Side-chain choices in a minibinder against a bacterial nucleotidyltransferase domain-containing protein

An arginine on a strand stands out in an otherwise largely helical site on our target, a bacterial nucleotidyltransferase domain-containing protein. The helices beside it offer leucines and isoleucines, several small residues, a glutamate and another arginine. Every structure and every effect on binding described here is predicted by computer, not measured.

The target's sequence is: MNRAEVVETLRQRLDGVLAVYLFGSVARGTAGPDSDVDLAVLVAGKAEPLALWDVAAGLAQQLGREVDLVDLRAASTVMQYQIITTGERLWALDAQAALYESFILSEKTALDTDRAGLLADIARTGRVYGEAARPPAAQPPHDHPDDHDDEHAPR

Our starting minibinder, 68 residues long, is: SVEEKYEQYQALSRMVKVLSKAAGDIIKAGLTDETIKIVKDIFKNMKKLTKMRGELIDEMIEELEAMQ

The binder meets the target with two helices. We compare each mutant with the template, meaning the best design so far.

We begin with p.Lys21Arg on the binder's first helix, where the lysine lies near the like charge of target Arg89. The mutation is expected to help, and it enters the template. The new arginine is still near that charge, but it rests against Arg89 and forms a salt bridge with target Glu101, while binder Asp25 gains contact with target Ala98. The added attraction probably outweighs the repulsion.

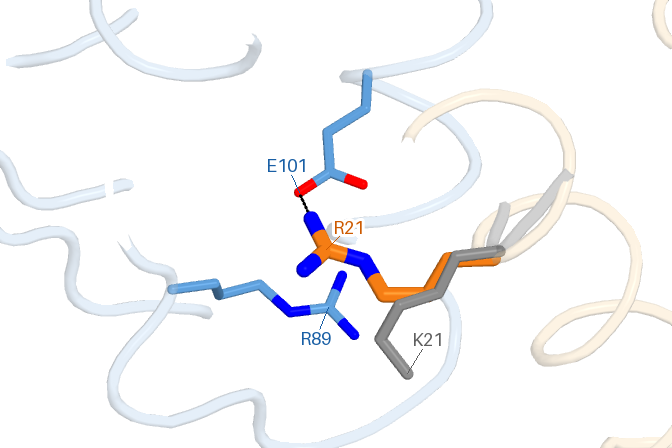
The p.Lys21Arg site with target Arg89 and Glu101, showing the old side chain in gray, the new in orange and target residues in blue. Here and below, any dashes link polar atoms that lie close in one sampled model; some don't hold up in repeat predictions, and the text doesn't count them.

With p.Arg21Val, a short, branched side chain replaces the arginine that touches target Arg89 and Glu101. This is expected to hurt. Valine only grazes Arg89 and cannot pair with Glu101, so removing the repulsion apparently does not repay the lost contacts.

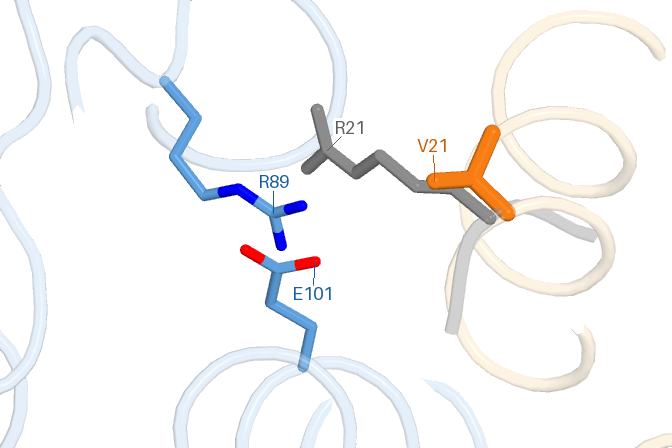
The p.Arg21Val site with target Arg89 and Glu101.

Now take p.Leu19Ala with p.Asp25Ala, both on the first helix. The leucine lies against target Leu105, and the aspartate pairs with target Arg89 and touches Ala98. Together they are expected to hurt badly, and no reliable bound arrangement emerges. Losing either the hydrophobic contact or the salt bridge could be responsible.

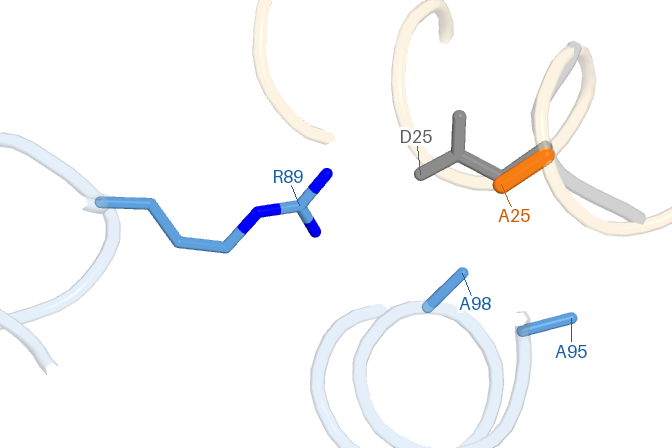
The p.Asp25Ala mutation overlaid on the template's pose, with target Arg89, Ala95 and Ala98.

The next mutant combines p.Leu19Ile and p.Ala22Met, whose original residues contact target Leu105 and Ala98, respectively. It is expected to hurt severely, leaving the binder's placement uncertain. Methionine may be too long for the alanine's space, although isoleucine's branching near the backbone could also disturb the fit.

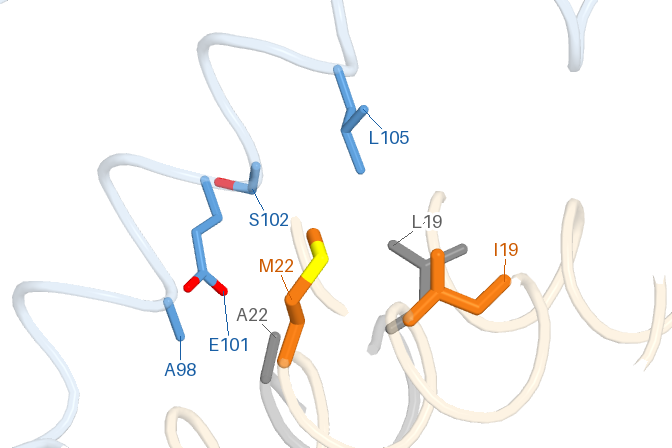
The p.Ala22Met and p.Leu19Ile sites with target Ala98, Glu101, Ser102 and Leu105.

On the second helix, p.Glu55Leu and p.Glu59Arg replace glutamates that both form salt bridges with target Arg115. The pair is expected to hurt greatly, and the complex cannot be modelled with confidence. A plausible reason is that Arg115 loses its acidic partners and faces another positive charge instead.

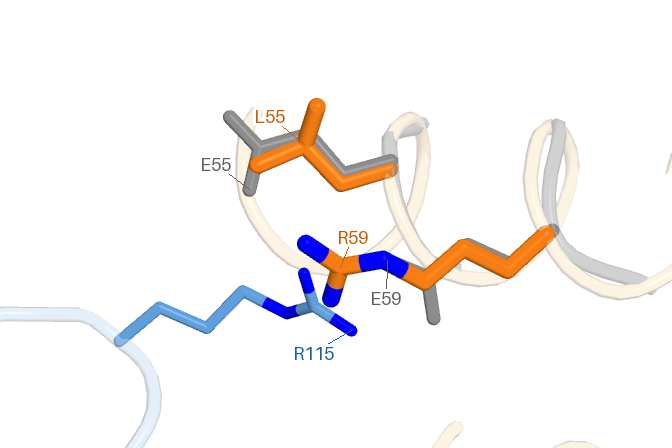
The p.Glu55Leu and p.Glu59Arg mutations overlaid on the template's pose, with target Arg115.

Consider one mutation on each helix: p.Ala11Ser, where the alanine touches target Ile122, and p.Ile38Val, where the isoleucine touches target Leu99. This mutant is expected to help, and both mutations are carried forward. Serine adds a hydroxyl and valine is a carbon smaller, yet each keeps the same partner. The contacts do not explain the gain, and we cannot credit either alone.

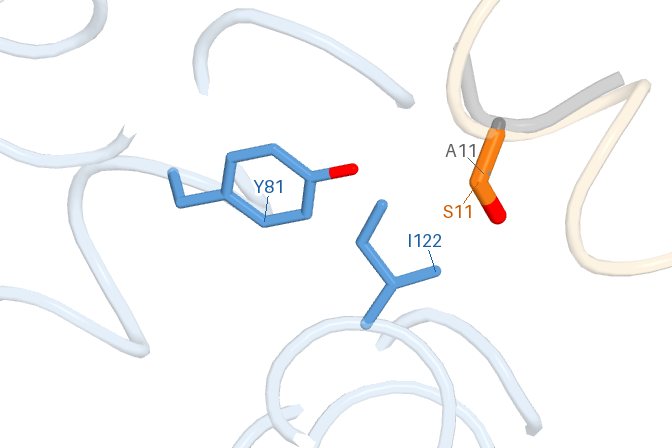
The p.Ala11Ser site with target Tyr81 and Ile122.

Back on the first helix, p.Ala22Gly removes the methyl group resting on target Ala98. It is expected to hurt a great deal. Glycine hardly reaches Ala98, and the binder shifts. Its Ser11 leaves target Ile122 to hydrogen-bond with Tyr81, while its Gln8 and Ile42 lose target Leu119 and Ser102. The methyl probably seats the helix, which flexible glycine may also destabilize.

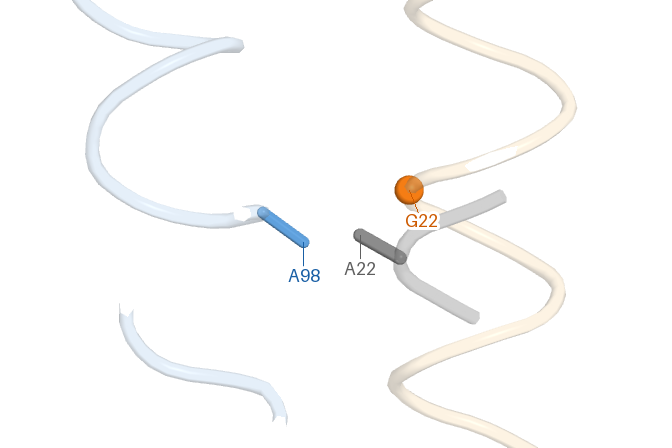
The p.Ala22Gly site with target Ala98.

Aromatic rings arrive on the first helix with p.Arg14Tyr and p.Asp25Phe. The arginine lies across target Thr85 and Thr86, and the aspartate meets target Arg89 and Ala98. The combination is expected to hurt badly, with no dependable placement of the binder. Phenylalanine cannot make the aspartate's salt bridge, and either ring might crowd the interface.

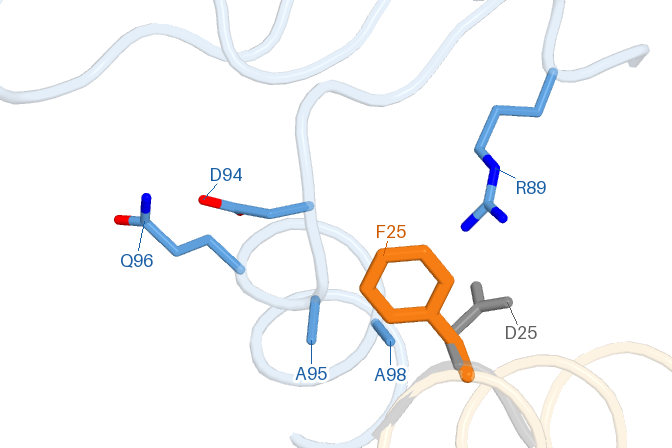
The p.Asp25Phe mutation overlaid on the template's pose, with target Arg89, Asp94, Ala95 and Ala98.

Next, p.Leu12Ala trims a first-helix leucine touching target Leu119 and Ile122, while p.Arg21Lys replaces the arginine beside target Arg89 and Glu101. This is expected to make little difference, so the template stays. Binder Ala12 has no stable partner, and Lys21 lacks the salt bridge. The binder shifts, losing some further contacts, but its Met15, Asn45 and Met52 settle against target Lys108, Thr109 and Thr113. Those gains may offset the losses.

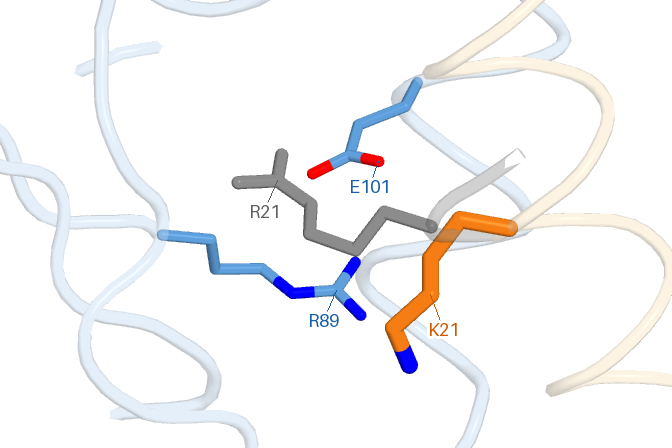
The p.Arg21Lys site with target Arg89 and Glu101.

What about p.Val18Trp? This first-helix valine sits among target Ile84, Thr85 and Leu105. The mutation is expected to hurt severely, and no convincing complex results. Both side chains are hydrophobic, so size is the likely trouble: tryptophan's double ring needs far more room.

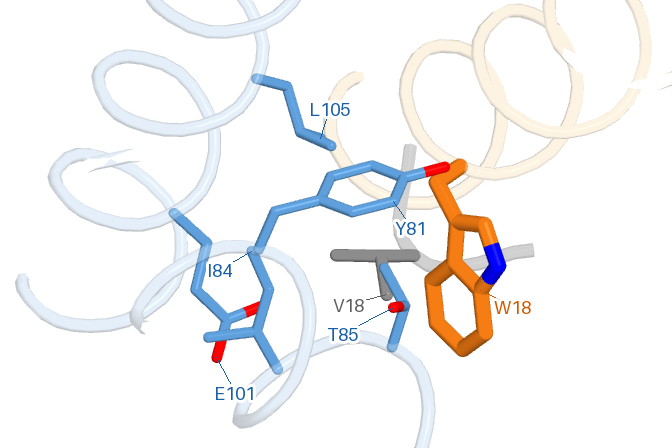
The p.Val18Trp site with target Tyr81, Ile84, Thr85, Glu101 and Leu105.

In p.Asp25Tyr with p.Glu59Gln, neutral residues replace acids paired with target Arg89 and Arg115, respectively. This mutant is expected to hurt greatly, and where it would sit is unclear. Giving up salt bridges at both ends of the site may be the cause, as may the tyrosine's bulk.

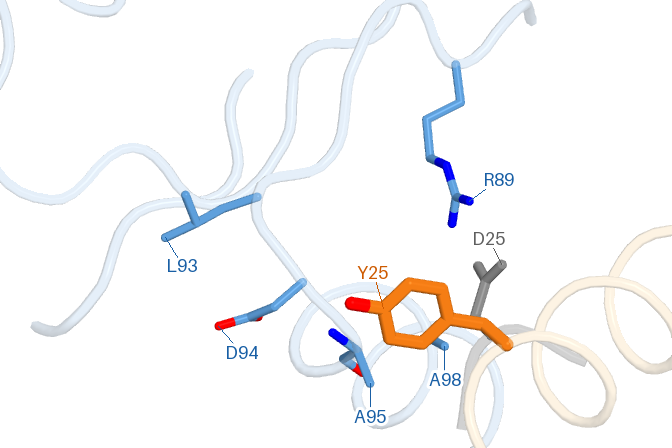
The p.Asp25Tyr mutation overlaid on the template's pose, with target Arg89, Leu93, Asp94, Ala95 and Ala98.

The single mutation p.Arg14Thr shortens the side chain spanning target Thr85 and Thr86. It is expected to hurt a great deal. Threonine keeps Thr85 but loses Thr86. That suggests reach matters here, though threonine's weaker preference for helices could add to so large an effect.

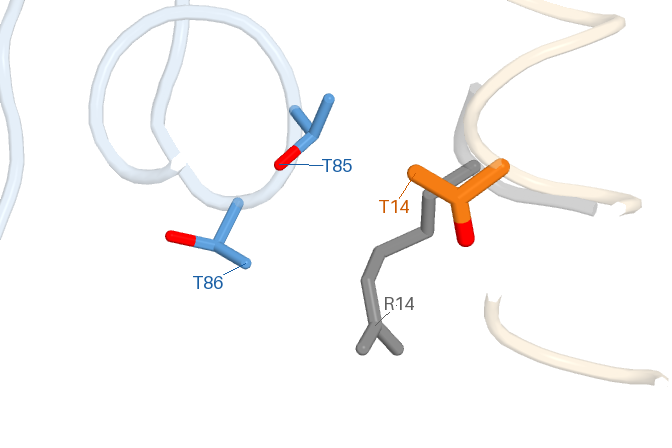
The p.Arg14Thr site with target Thr85 and Thr86.

Farther along the first helix, p.Ile26Val takes a carbon from the residue touching target Ala98 and Leu99. We find that it is expected to hurt. Valine retains only Leu99, so it probably covers this hydrophobic patch less completely.

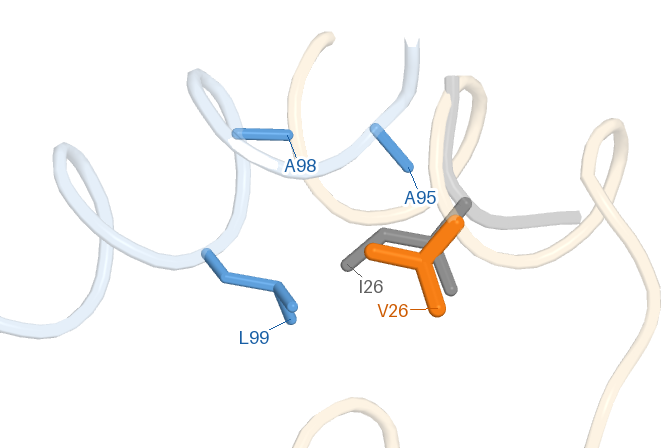
The p.Ile26Val site with target Ala95, Ala98 and Leu99.

We turn to p.Val18Phe with p.Leu56Asp. The first-helix valine contacts target Ile84, Thr85 and Leu105, and the second-helix leucine contacts target Leu119. The mutant is expected to hurt severely, with no trustworthy bound arrangement. Phenylalanine may crowd the site as tryptophan seems to, while aspartate puts a charge beside a hydrophobic residue.

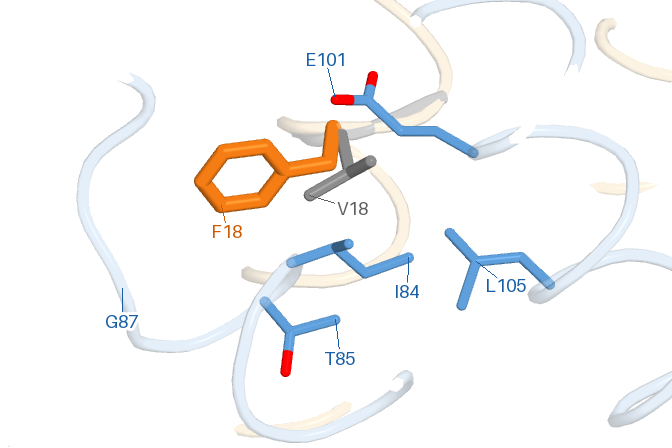
The p.Val18Phe mutation overlaid on the template's pose, with target Ile84, Thr85, Glu101 and Leu105.

The neighboring mutations p.Arg21Met and p.Ala22Gly alter the arginine at target Arg89 and Glu101 and the alanine at target Ala98. They are expected to hurt badly. Methionine finds no lasting contact, and glycine just brushes Ala98. The binder moves, with its Ser11 again turning to target Tyr81 and its Arg14 losing target Thr86. Glycine alone carries a large predicted cost, so methionine's share is unclear.

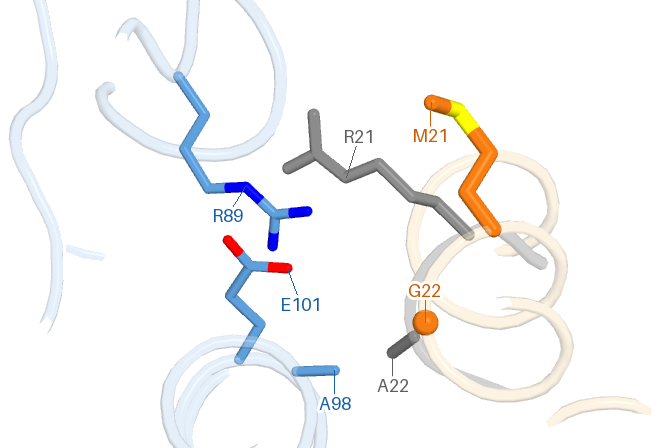
The p.Arg21Met and p.Ala22Gly sites with target Arg89, Ala98 and Glu101.

For p.Ser11Asn with p.Ile26Leu, the serine touches target Ile122, and the isoleucine covers target Ala98 and Leu99. This pair is expected to hurt greatly. Asparagine only skims target Tyr81, leucine keeps just Leu99, and the binder shifts, drawing its Met52 off target Arg115 and Leu118. Either change in shape might upset the fit.

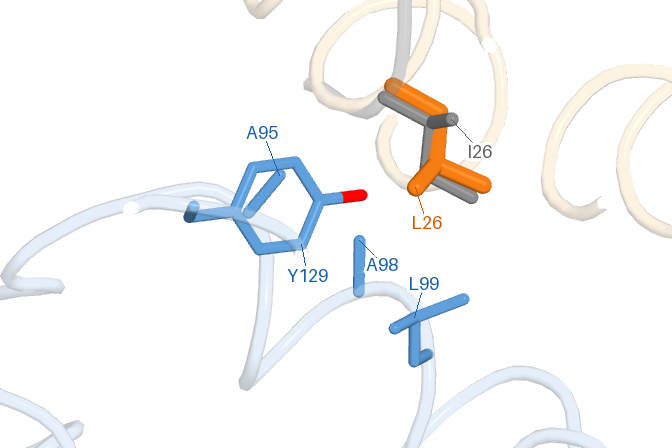
The p.Ile26Leu site with the template overlaid on the new pose, beside target Ala95, Ala98, Leu99 and Tyr129.

On the second helix, p.Asn45Ser shortens a residue hydrogen-bonded to target Ser106 and Thr109, and p.Glu55Gly removes a partner of target Arg115. The mutant is expected to hurt badly. Neither replacement holds a steady contact, and the shifted binder's Met52 loses target Arg115 and Leu118. Lost polar contacts and a more flexible helix could both contribute.

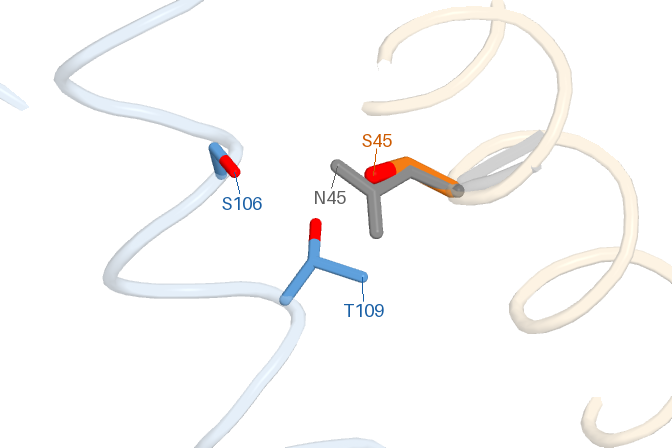
The p.Asn45Ser site with the template overlaid on the new pose, beside target Ser106 and Thr109.

Then p.Asp25Glu lengthens the acid at target Arg89 and Ala98, while p.Met52Ile replaces a second-helix methionine touching target Arg115, Leu118 and Leu119. Together they are expected to help, and both join the template. Glutamate keeps only the Arg89 salt bridge, and isoleucine touches only Arg115. These contacts do not explain the improvement. Glutamate's greater liking for helices might contribute, but neither mutation is tested alone.

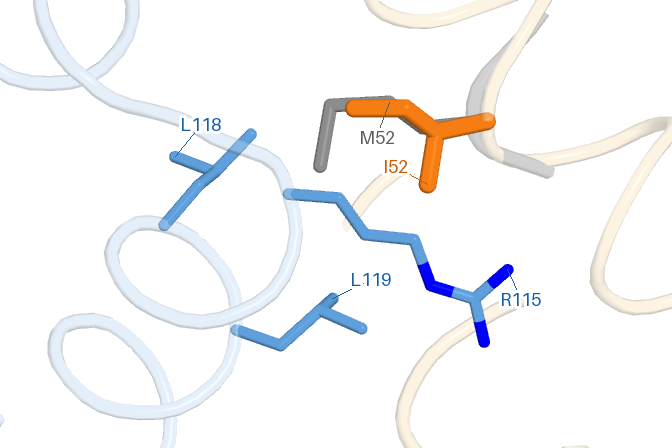
The p.Met52Ile site with target Arg115, Leu118 and Leu119.

With p.Arg21Tyr, a ring replaces the arginine that leans on target Arg89 and pairs with Glu101. This is expected to hurt severely. Tyrosine still touches Arg89, but the Glu101 bridge disappears, as does the bridge from binder Glu25 to Arg89. Binder Leu12 and Lys48 also lose target Leu119 and Thr113. The arginine seems to support a network of charges that packing alone cannot replace.

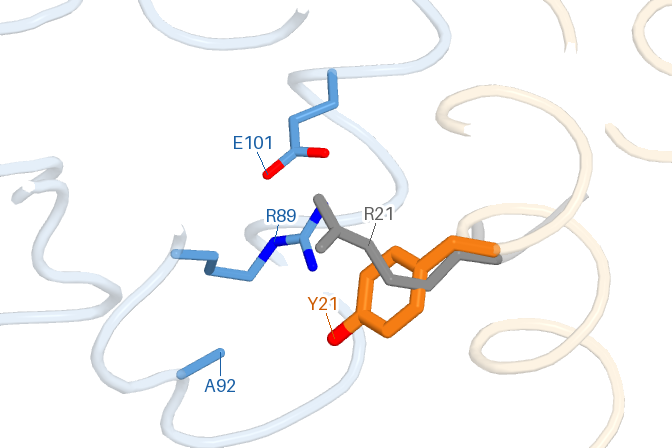
The p.Arg21Tyr site with target Arg89, Ala92 and Glu101.

The best design overall carries p.Ala11Ser, p.Lys21Arg, p.Asp25Glu, p.Ile38Val and p.Met52Ile. Relative to the start, this set is expected to help greatly, and the interface is predicted with confidence.

Its sequence is: SVEEKYEQYQSLSRMVKVLSRAAGEIIKAGLTDETIKVVKDIFKNMKKLTKIRGELIDEMIEELEAMQ

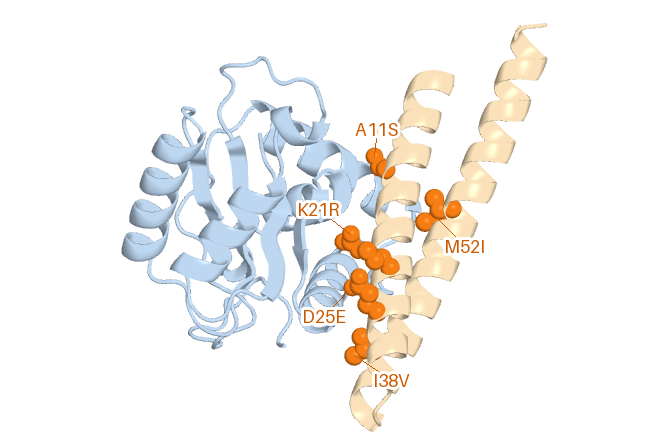
The whole final complex, with the target pale blue, the binder pale orange and side chains that differ from the start as orange spheres.

So what does this target want? The predictions favor complementary charges at both ends of the site: binder Arg21 for target Glu101, an acid at binder position 25 for target Arg89, and glutamates at 55 and 59 for target Arg115. The evidence for these acids comes from paired mutations, as does that for binder Asn45, which hydrogen-bonds to target Thr109.

Elsewhere, they favor closely sized side chains on the binder: a long arginine at 14 across target Thr85 and Thr86, valine at 18 and probably leucine at 19 against target Leu105, alanine at 22 against target Ala98, and isoleucine at 26 over target Ala98 and Leu99. They argue against aromatic bulk at 18, uncharged replacements at 21, glycine at 22, shorter side chains at 14 or 26, and removing the acids that face the target's arginines.